The target was a DUF3870 domain-containing protein from Bacillales, and the sequence used may represent a single domain of it. The site addressed by the binder, a nanobody (VHH), was made up mostly of strand and loop residues, with a small contribution from helix.

Target sequence: MNQEKQNDQVLVAGFAQLPKGTPVFELQKVIGCVLVVDTQTHIIEKATFTFIQAITNEFLATIVEGRSIMDDLEVITKDMEKKLLIPPQKATIQSFVSARNRYLEER

Starting nanobody sequence: QLQLQESGPGLVKPSETLSLTCTVSGGSVSTRGYYQGWIRQPPGKGLEWIGDITRFGHTVYNPSLENRVTISVDTSKNQFSLKLSSVTAADTAVYYCARRPFSNRNYLGADVRGQGTLVTVSS

In silico complex, binder last:
């Protein structure tokens, strides 16, 4: 017998402009946040960001995956403020907020 | 290497609360990307999903059970638990704890499952 989850996932993305800085960031004008969210539970089941370096995207995924896109905004953004010791910290946070706002608009 | 082991009383009286604990060894209840969860199999019947919990304590329950079920996680003991209130004979089953990747959309799909423990509801 199968007990199958309804197919209630959506993909949502948000973007923010990166600040001008090092030569690496001048080639990448924006940063994106891409989330796969279960619409019944609001759990972020998969997350990535559009940084060139995989280590950055993977570290960011550890902050957001398993959290609620509805209930955990403050916890997520405070974690990012504390743990992202990088020049585009604010842009990274804004890309997540943008994805969350898109999710809220389409519900 | 990851192992899940159910523990708890095998006999519960009707109207009382069934309470089980799953102890995780060789891994962590805090591993990213997984639900920890509970499944049961009544005698002679198929598997039934009870519910899941994330490492941050967010739960999702089978709608048929949600008003009676509580799942919790205790990271300090590397355990998660099931409470099912107001039990009847229909709740007699083998109960399994399980770990399921977020990518597996089948509630009964587990990459690791405990060996199961029989809980009988009887006067």
């Amino acid at each position: 017998m199968n007990q199958e989850k309804q197919n209630d996932q959506v993909l949502v993305a948000g973007f923010a402009q990166l600040p001008k800085g090092t030569p690496v960031f001048e080639l990448q004008k924006v940063i994106g946040c891409v989330l796969v969210v279960d619409t019944q539970t609001h759990i972020i089941e998969k997350a990535t960001f559009t940084f060139i370096q995989a280590i950055t995207n993977e570290f960011l995924a550890t902050i957001v995956e398993g959290r609620s896109i509805m209930d955990d905004l403050e916890v997520i953004t405070k974690d990012m403020e504390k743990k992202l010791l990088i020049p585009p910290q604010k842009a990274t946070i804004q890309s997540f907020v943008s994805a969350r706002n898109r999710y809220l608009e389409e519900r | 290497q990851l192992q899940l082991q159910e523990s708890g009383p095998g006999l519960v009286k009707p109207s009382e609360t069934l309470s089980l604990t799953c102890t995780v060894s060789g891994g962590s209840v805090s591993t990213r990307g997984y639900y920890q969860g509970w499944i049961r199999q009544p005698p002679g019947k198929g598997l039934e999903w009870i519910g899941d919990i994330t490492r941050f304590g967010h739960t999702v329950y089978n709608p048929s059970l949600e008003n009676r079920v509580t799942i919790s996680v205790d990271t300090s003991k590397n355990q998660f638990s099931l409470k099912l209130s107001s039990v009847t004979a229909a709740d007699t089953a083998v109960y399994y704890c399980a770990r399921r990747p977020f990518s597996n959309r089948n509630y009964l799909g587990a990459d690791v499952r405990g060996q199961g423990t029989l809980v009988t509801v009887s006067s």

Residues were numbered sequentially along each chain, not by an antibody convention. The site on the target included an N-terminal stretch from Q3 to Q9, a strand surface bearing the hydrophobic I43 and the acidic D38 and E45, the helical T62 and I63, and loop residues between E65 and D72. Nothing was measured in a laboratory: all structures were predicted, and each effect was computed from the modelled interface. Each mutant was compared with the baseline, meaning the best design up to that point.

With H58K engineered into CDR2, the target was predicted to find the binder a tighter partner. The histidine had rested against target I43, R67 and S68 and formed a hydrogen bond to D72. The lysine lay against target I43 and D72 and made a salt bridge with the latter, while binder Y107 lost its contact with target Q3. Lysine probably suited the position because its aliphatic stem could cover a hydrophobic residue while its charged tip reached a carboxylate. This mutant became the baseline.

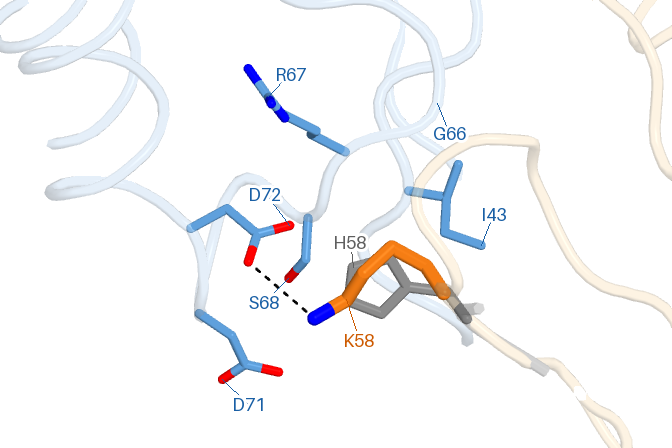
H58K beside target I43, R67, S68 and D72, with the old side chain in gray, the new one in orange and target residues in blue. Only one of the repeated predictions is pictured each time, with dashes for its possible hydrogen bonds; the text follows the consensus of the predictions, so the two can differ.

For the CDR1 mutant R32S, predicted affinity increased relative to the baseline. The arginine had formed salt bridges with target E58 and E65 and packed against A61, T62 and E65, whereas the serine only grazed T62 and E65. Elsewhere, binder F102 gained contact with target E65, and binder Y107 returned to target Q3. The lost salt bridges did not explain an improvement, although removing a bulky side chain may have let CDR3 settle more favorably. R32S was carried forward with H58K.

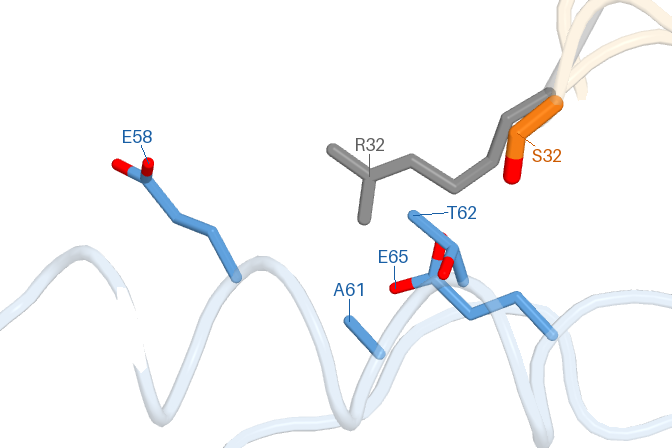
R32S with target E58, A61, T62 and E65.

In the presence of F56L, in CDR2, modelled binding appeared greatly diminished. The phenylalanine had lain on target G66 and R67, and the leucine mutant could not be placed reliably on the target. Glycine leaves the backbone exposed, and a flat aromatic ring may have covered that surface better than a branched aliphatic group could. F56 was retained.

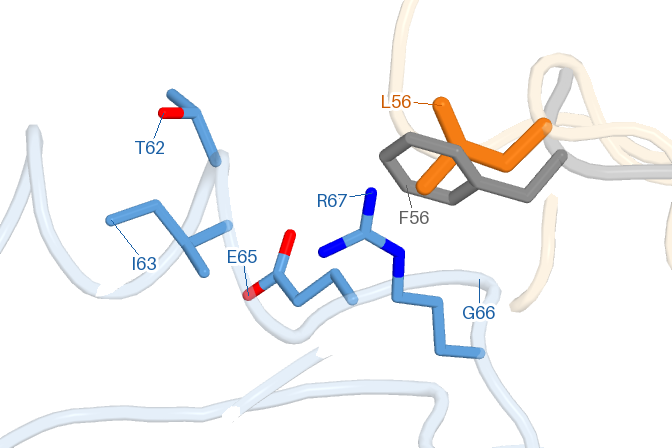
F56L with target T62, I63, E65, G66 and R67.

Introducing T54S into CDR2 made the binder a far looser partner in the prediction. The threonine had packed against target I43 and G66 and hydrogen-bonded to the G66 backbone. With serine, no dependable binding geometry emerged. Serine keeps the hydroxyl but lacks the methyl group, which suggested that the methyl mattered for packing or for orienting the hydrogen bond. The baseline was unchanged.

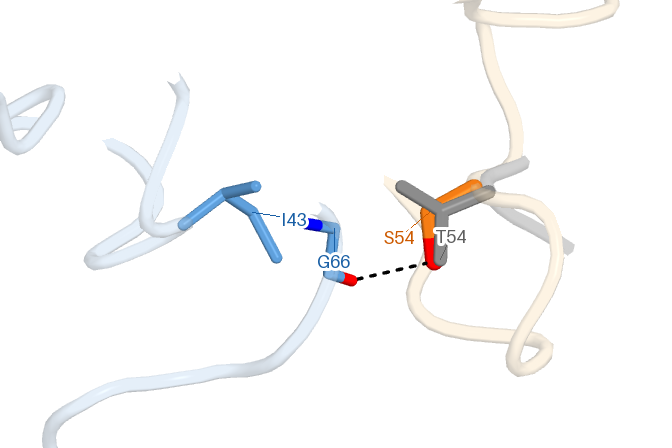
T54S with target I43 and G66.

The K58S mutant showed a large decrease in computed affinity. In the baseline, the lysine lay against target I43 and S68 and paired with D72. Serine made only glancing contact with I43 and the nearby target loop, presumably because it was too short to pack there and had no charge to offer D72. Lysine was kept.

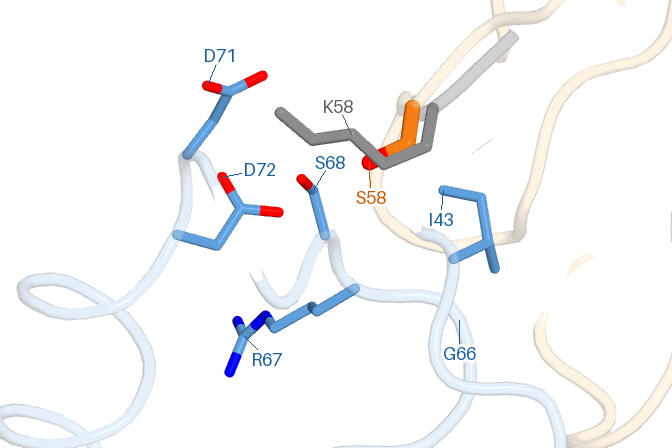
K58S with target I43, S68, D71 and D72.

With R105Y in CDR3, binding appeared much weaker in the model. The arginine had packed against target Q9 and formed salt bridges with both D38 and E45. Tyrosine contacted target K5 and Q9, with a hydrogen bond to Q9 and a backbone-to-backbone hydrogen bond with K5. These neutral interactions apparently could not replace a positive charge shared between two carboxylates, and the mutation was dropped.

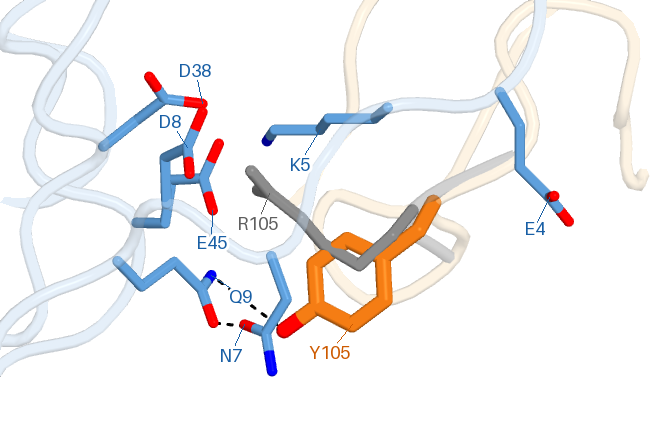
R105Y with target K5, Q9, D38 and E45.

When Y35F was built into CDR1, the target was predicted to find the binder a looser partner. The tyrosine had hydrogen-bonded to target E45, while phenylalanine merely brushed target K5 and I43. Because the two side chains differ only by a hydroxyl, the missing hydrogen bond was the likely cause. Y35 stayed in the baseline.

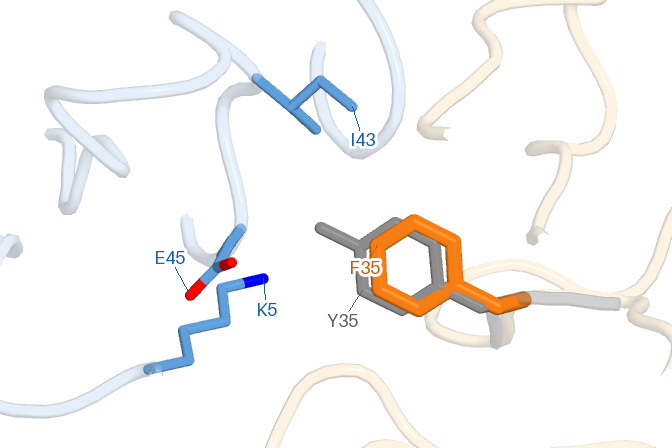
Y35F with target K5, I43 and E45.

For F56E, predicted affinity fell far below that of the baseline. The mutation removed the ring that had covered target G66 and R67, and the resulting complex was too uncertain for new contacts to be assigned. A glutamate might in principle pair with target R67, but a flexible, charged side chain seemed a poor substitute for aromatic packing. The mutant was set aside.

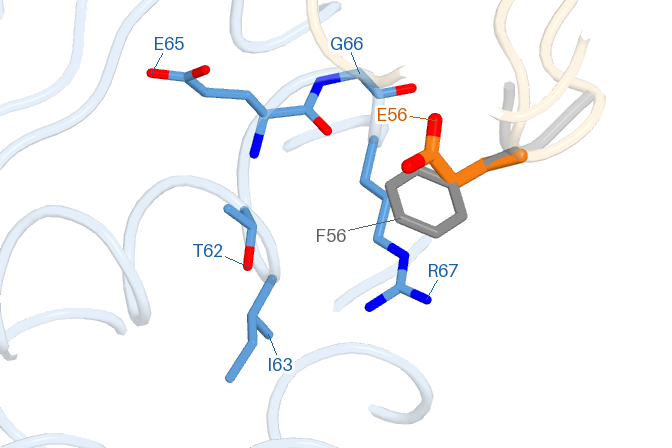
F56E with target T62, I63, E65, G66 and R67.

In the presence of the CDR3 mutation Y107P, predicted binding appeared essentially unaffected. The tyrosine had rested on target M1 and Q3 in the baseline. Proline rested on M1 and K5 instead, and binder L108 lost its contact with target Q3. Tolerance of so different a residue suggested that the ring's packing against the target's N-terminus contributed little. With no clear gain, the mutation was not adopted.

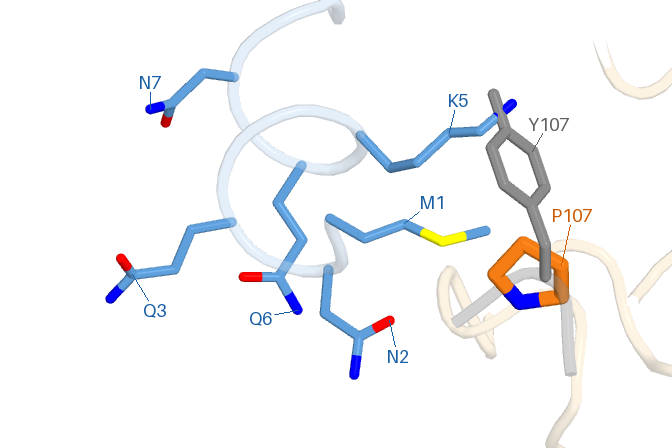
Y107P with target M1, Q3 and K5.

Engineering T54D into the binder was predicted to give the target a much looser partner. Where threonine had fitted against target I43 and the G66 backbone, the aspartate mutant gave no trustworthy arrangement. A carboxylate is costly to bury beside a hydrophobic side chain and cannot normally donate a hydrogen bond, either of which may have contributed. Threonine was retained.

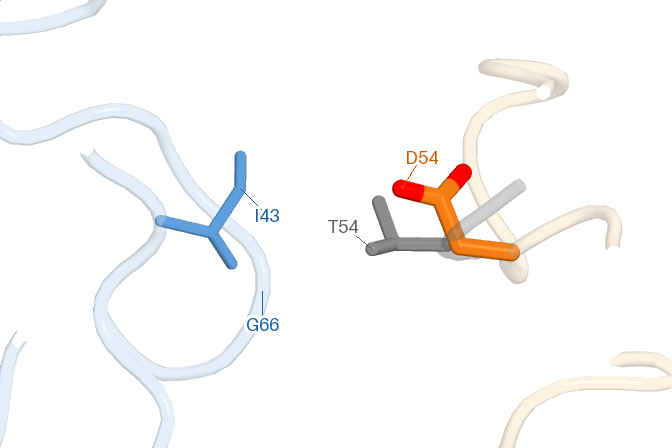
T54D with target I43 and G66.

The R105F mutant had sharply decreased computed affinity. Like tyrosine before it, phenylalanine packed against target K5 and Q9 and made a main-chain hydrogen bond with K5, but the arginine's salt bridges to target D38 and E45 were gone. The similar results for two aromatic residues pointed to charge pairing as the main role of this position, and R105 was kept.

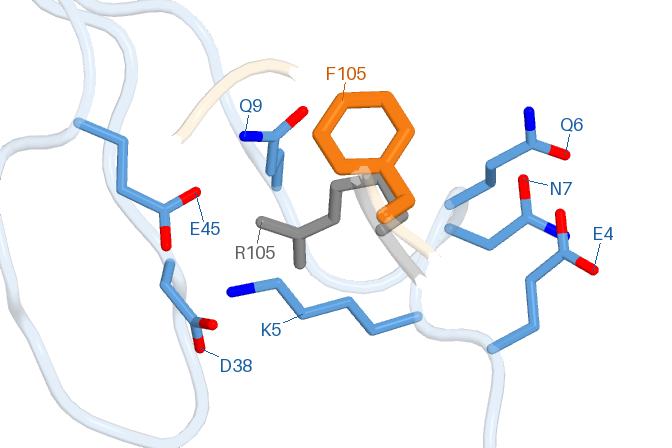
R105F with target K5, Q9, D38 and E45.

With T54V present, modelled binding appeared severely diminished. Valine, which resembles threonine in shape, preserved the contact with target I43 but lost both the packing and the hydrogen bond at G66. Binder K58 gained a salt bridge with target D71, and binder F102 lost contact with target E65. Taken with the serine and aspartate results, this implied that the position needed both the hydroxyl and the methyl of threonine. The baseline stood.

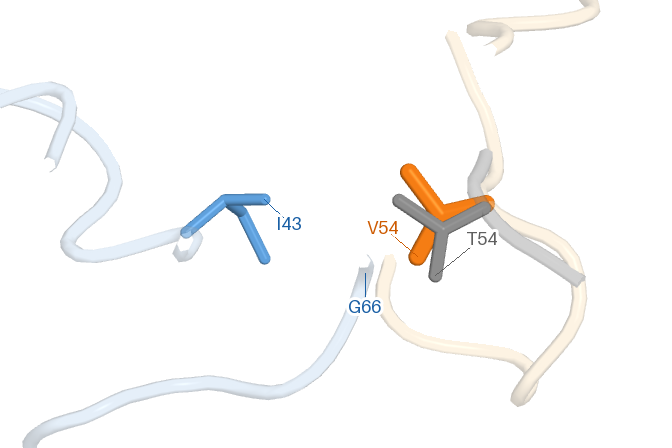
T54V with target I43 and G66.

Once Y35L was introduced, the binder was expected to be a far looser partner. Leucine could not reproduce the tyrosine's hydrogen bond to target E45, and the model did not settle on a reliable complex. The penalty exceeded that for phenylalanine, suggesting that the ring had value of its own, perhaps in supporting neighboring binder loops. The mutation was discarded.

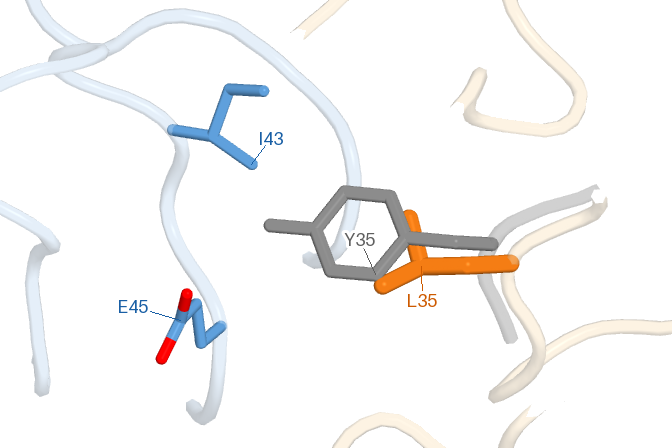
Y35L with target I43 and E45.

For K58T, predicted affinity decreased steeply relative to the baseline. Threonine still packed against target I43 but lacked the lysine's contact with S68 and its salt bridge to D72. New contacts from binder F56 to target I63 and from binder V60 to target I43 did not compensate. As with serine, the likely deficit was a positive charge within reach of target D72, and lysine remained.

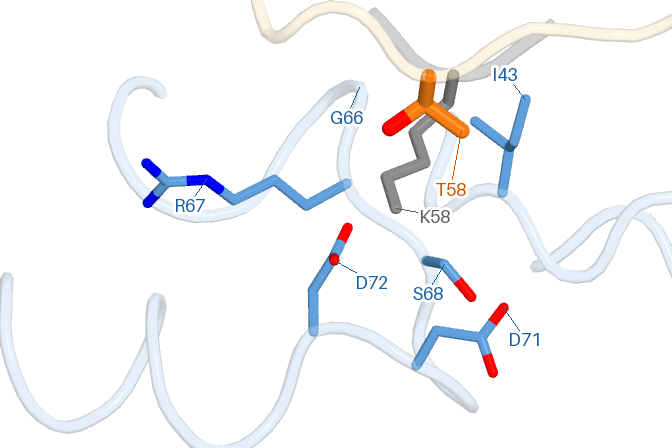
K58T with target I43, S68, D71 and D72.

In the presence of F56T, computed binding appeared greatly reduced. The phenylalanine that had lain across target G66 and R67 was replaced by a small polar residue, and the binder's placement became uncertain. Aliphatic, acidic and polar replacements had thus all fared poorly, consistent with a need for a broad, flat side chain against this loop. F56 was again kept.

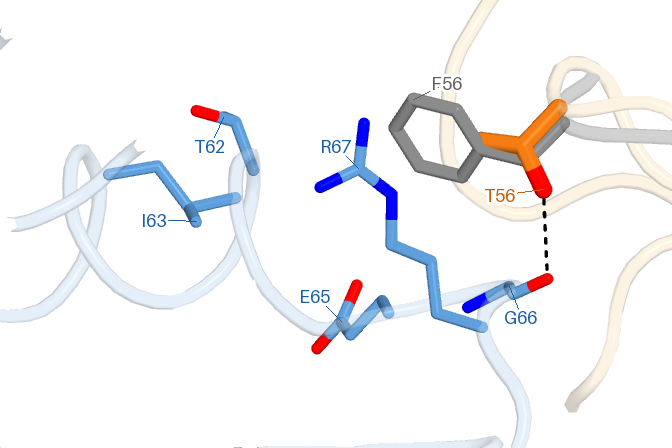
F56T with target T62, I63, E65, G66 and R67.

With Y107R engineered into the binder, the target was predicted to find it a tighter partner. The tyrosine's packing against target M1 and Q3 gave way to marginal contacts with Q3, K5 and T41, while binder Y35 gained packing against target E45. The arginine's own contacts did not account for the gain. A closer fit at binder Y35 or longer-range attraction to the acidic site may have helped. Y107R joined H58K and R32S in the baseline.

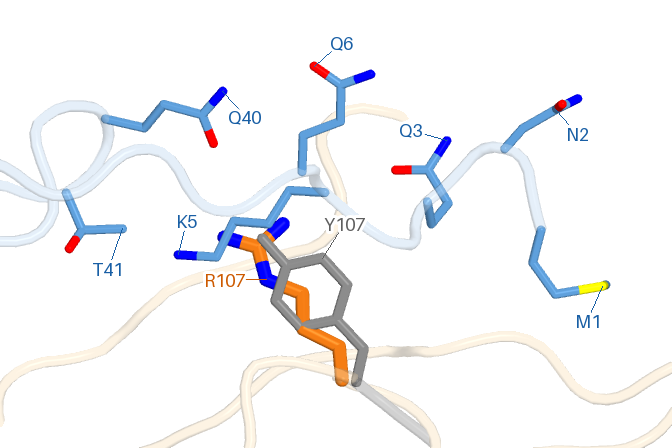
Y107R with target M1, Q3, K5 and T41.

The S32M mutant showed decreased predicted affinity relative to this new baseline. Serine had scarcely reached target T62 and E65, whereas methionine packed against T62. As with the original arginine, a longer side chain made more contact yet ranked lower, which suggested that bulk here interfered with the seating of the binder. Serine was retained.

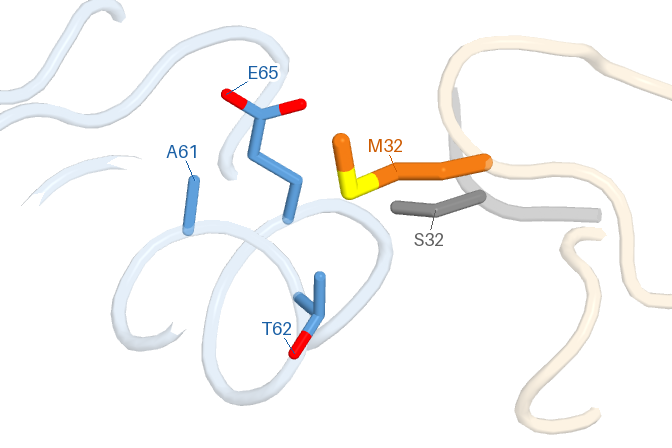
S32M with target A61, T62 and E65.

The best design of the series was R32S/H58K/Y107R. It ranked far above the starting nanobody, and its interface was predicted with confidence.

Final nanobody sequence: QLQLQESGPGLVKPSETLSLTCTVSGGSVSTSGYYQGWIRQPPGKGLEWIGDITRFGKTVYNPSLENRVTISVDTSKNQFSLKLSSVTAADTAVYYCARRPFSNRNRLGADVRGQGTLVTVSS

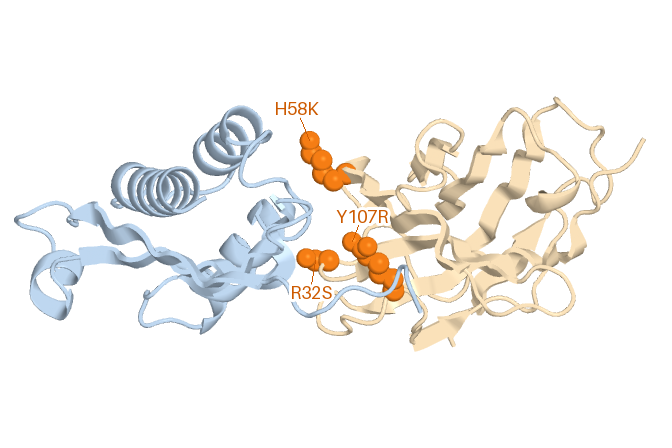
The whole final complex, with the target in pale blue, the binder in pale orange and the side chains of R32S/H58K/Y107R as orange spheres.

Overall, the predictions favored a binder that met the target's acidic residues with long, positively charged side chains and fitted closely around target I43 and G66. On the binder, this meant lysine at 58 to cover target I43 and pair with D72, arginine at 105 to bridge target D38 and E45, and tyrosine at 35 to hydrogen-bond to target E45. The close fit came from threonine at 54, which combined packing with a hydrogen bond to the target G66 backbone, and phenylalanine at 56, which lay over target G66 and R67. Binder R55, V60, F102 and L108 also contacted the target in the final model, but they were never varied, so their preferences remained unknown.

Where contact was light, the predictions favored a small serine at binder position 32 and arginine at 107, for less certain reasons. They disfavored long side chains at 32, short neutral ones at 58, aromatic replacements at 105, loss of the ring at 56, loss of the hydroxyl at 35, and even conservative departures from threonine at 54. Added contacts elsewhere did not make up for losing the charge pairs at 58 and 105 or the close fit at 54.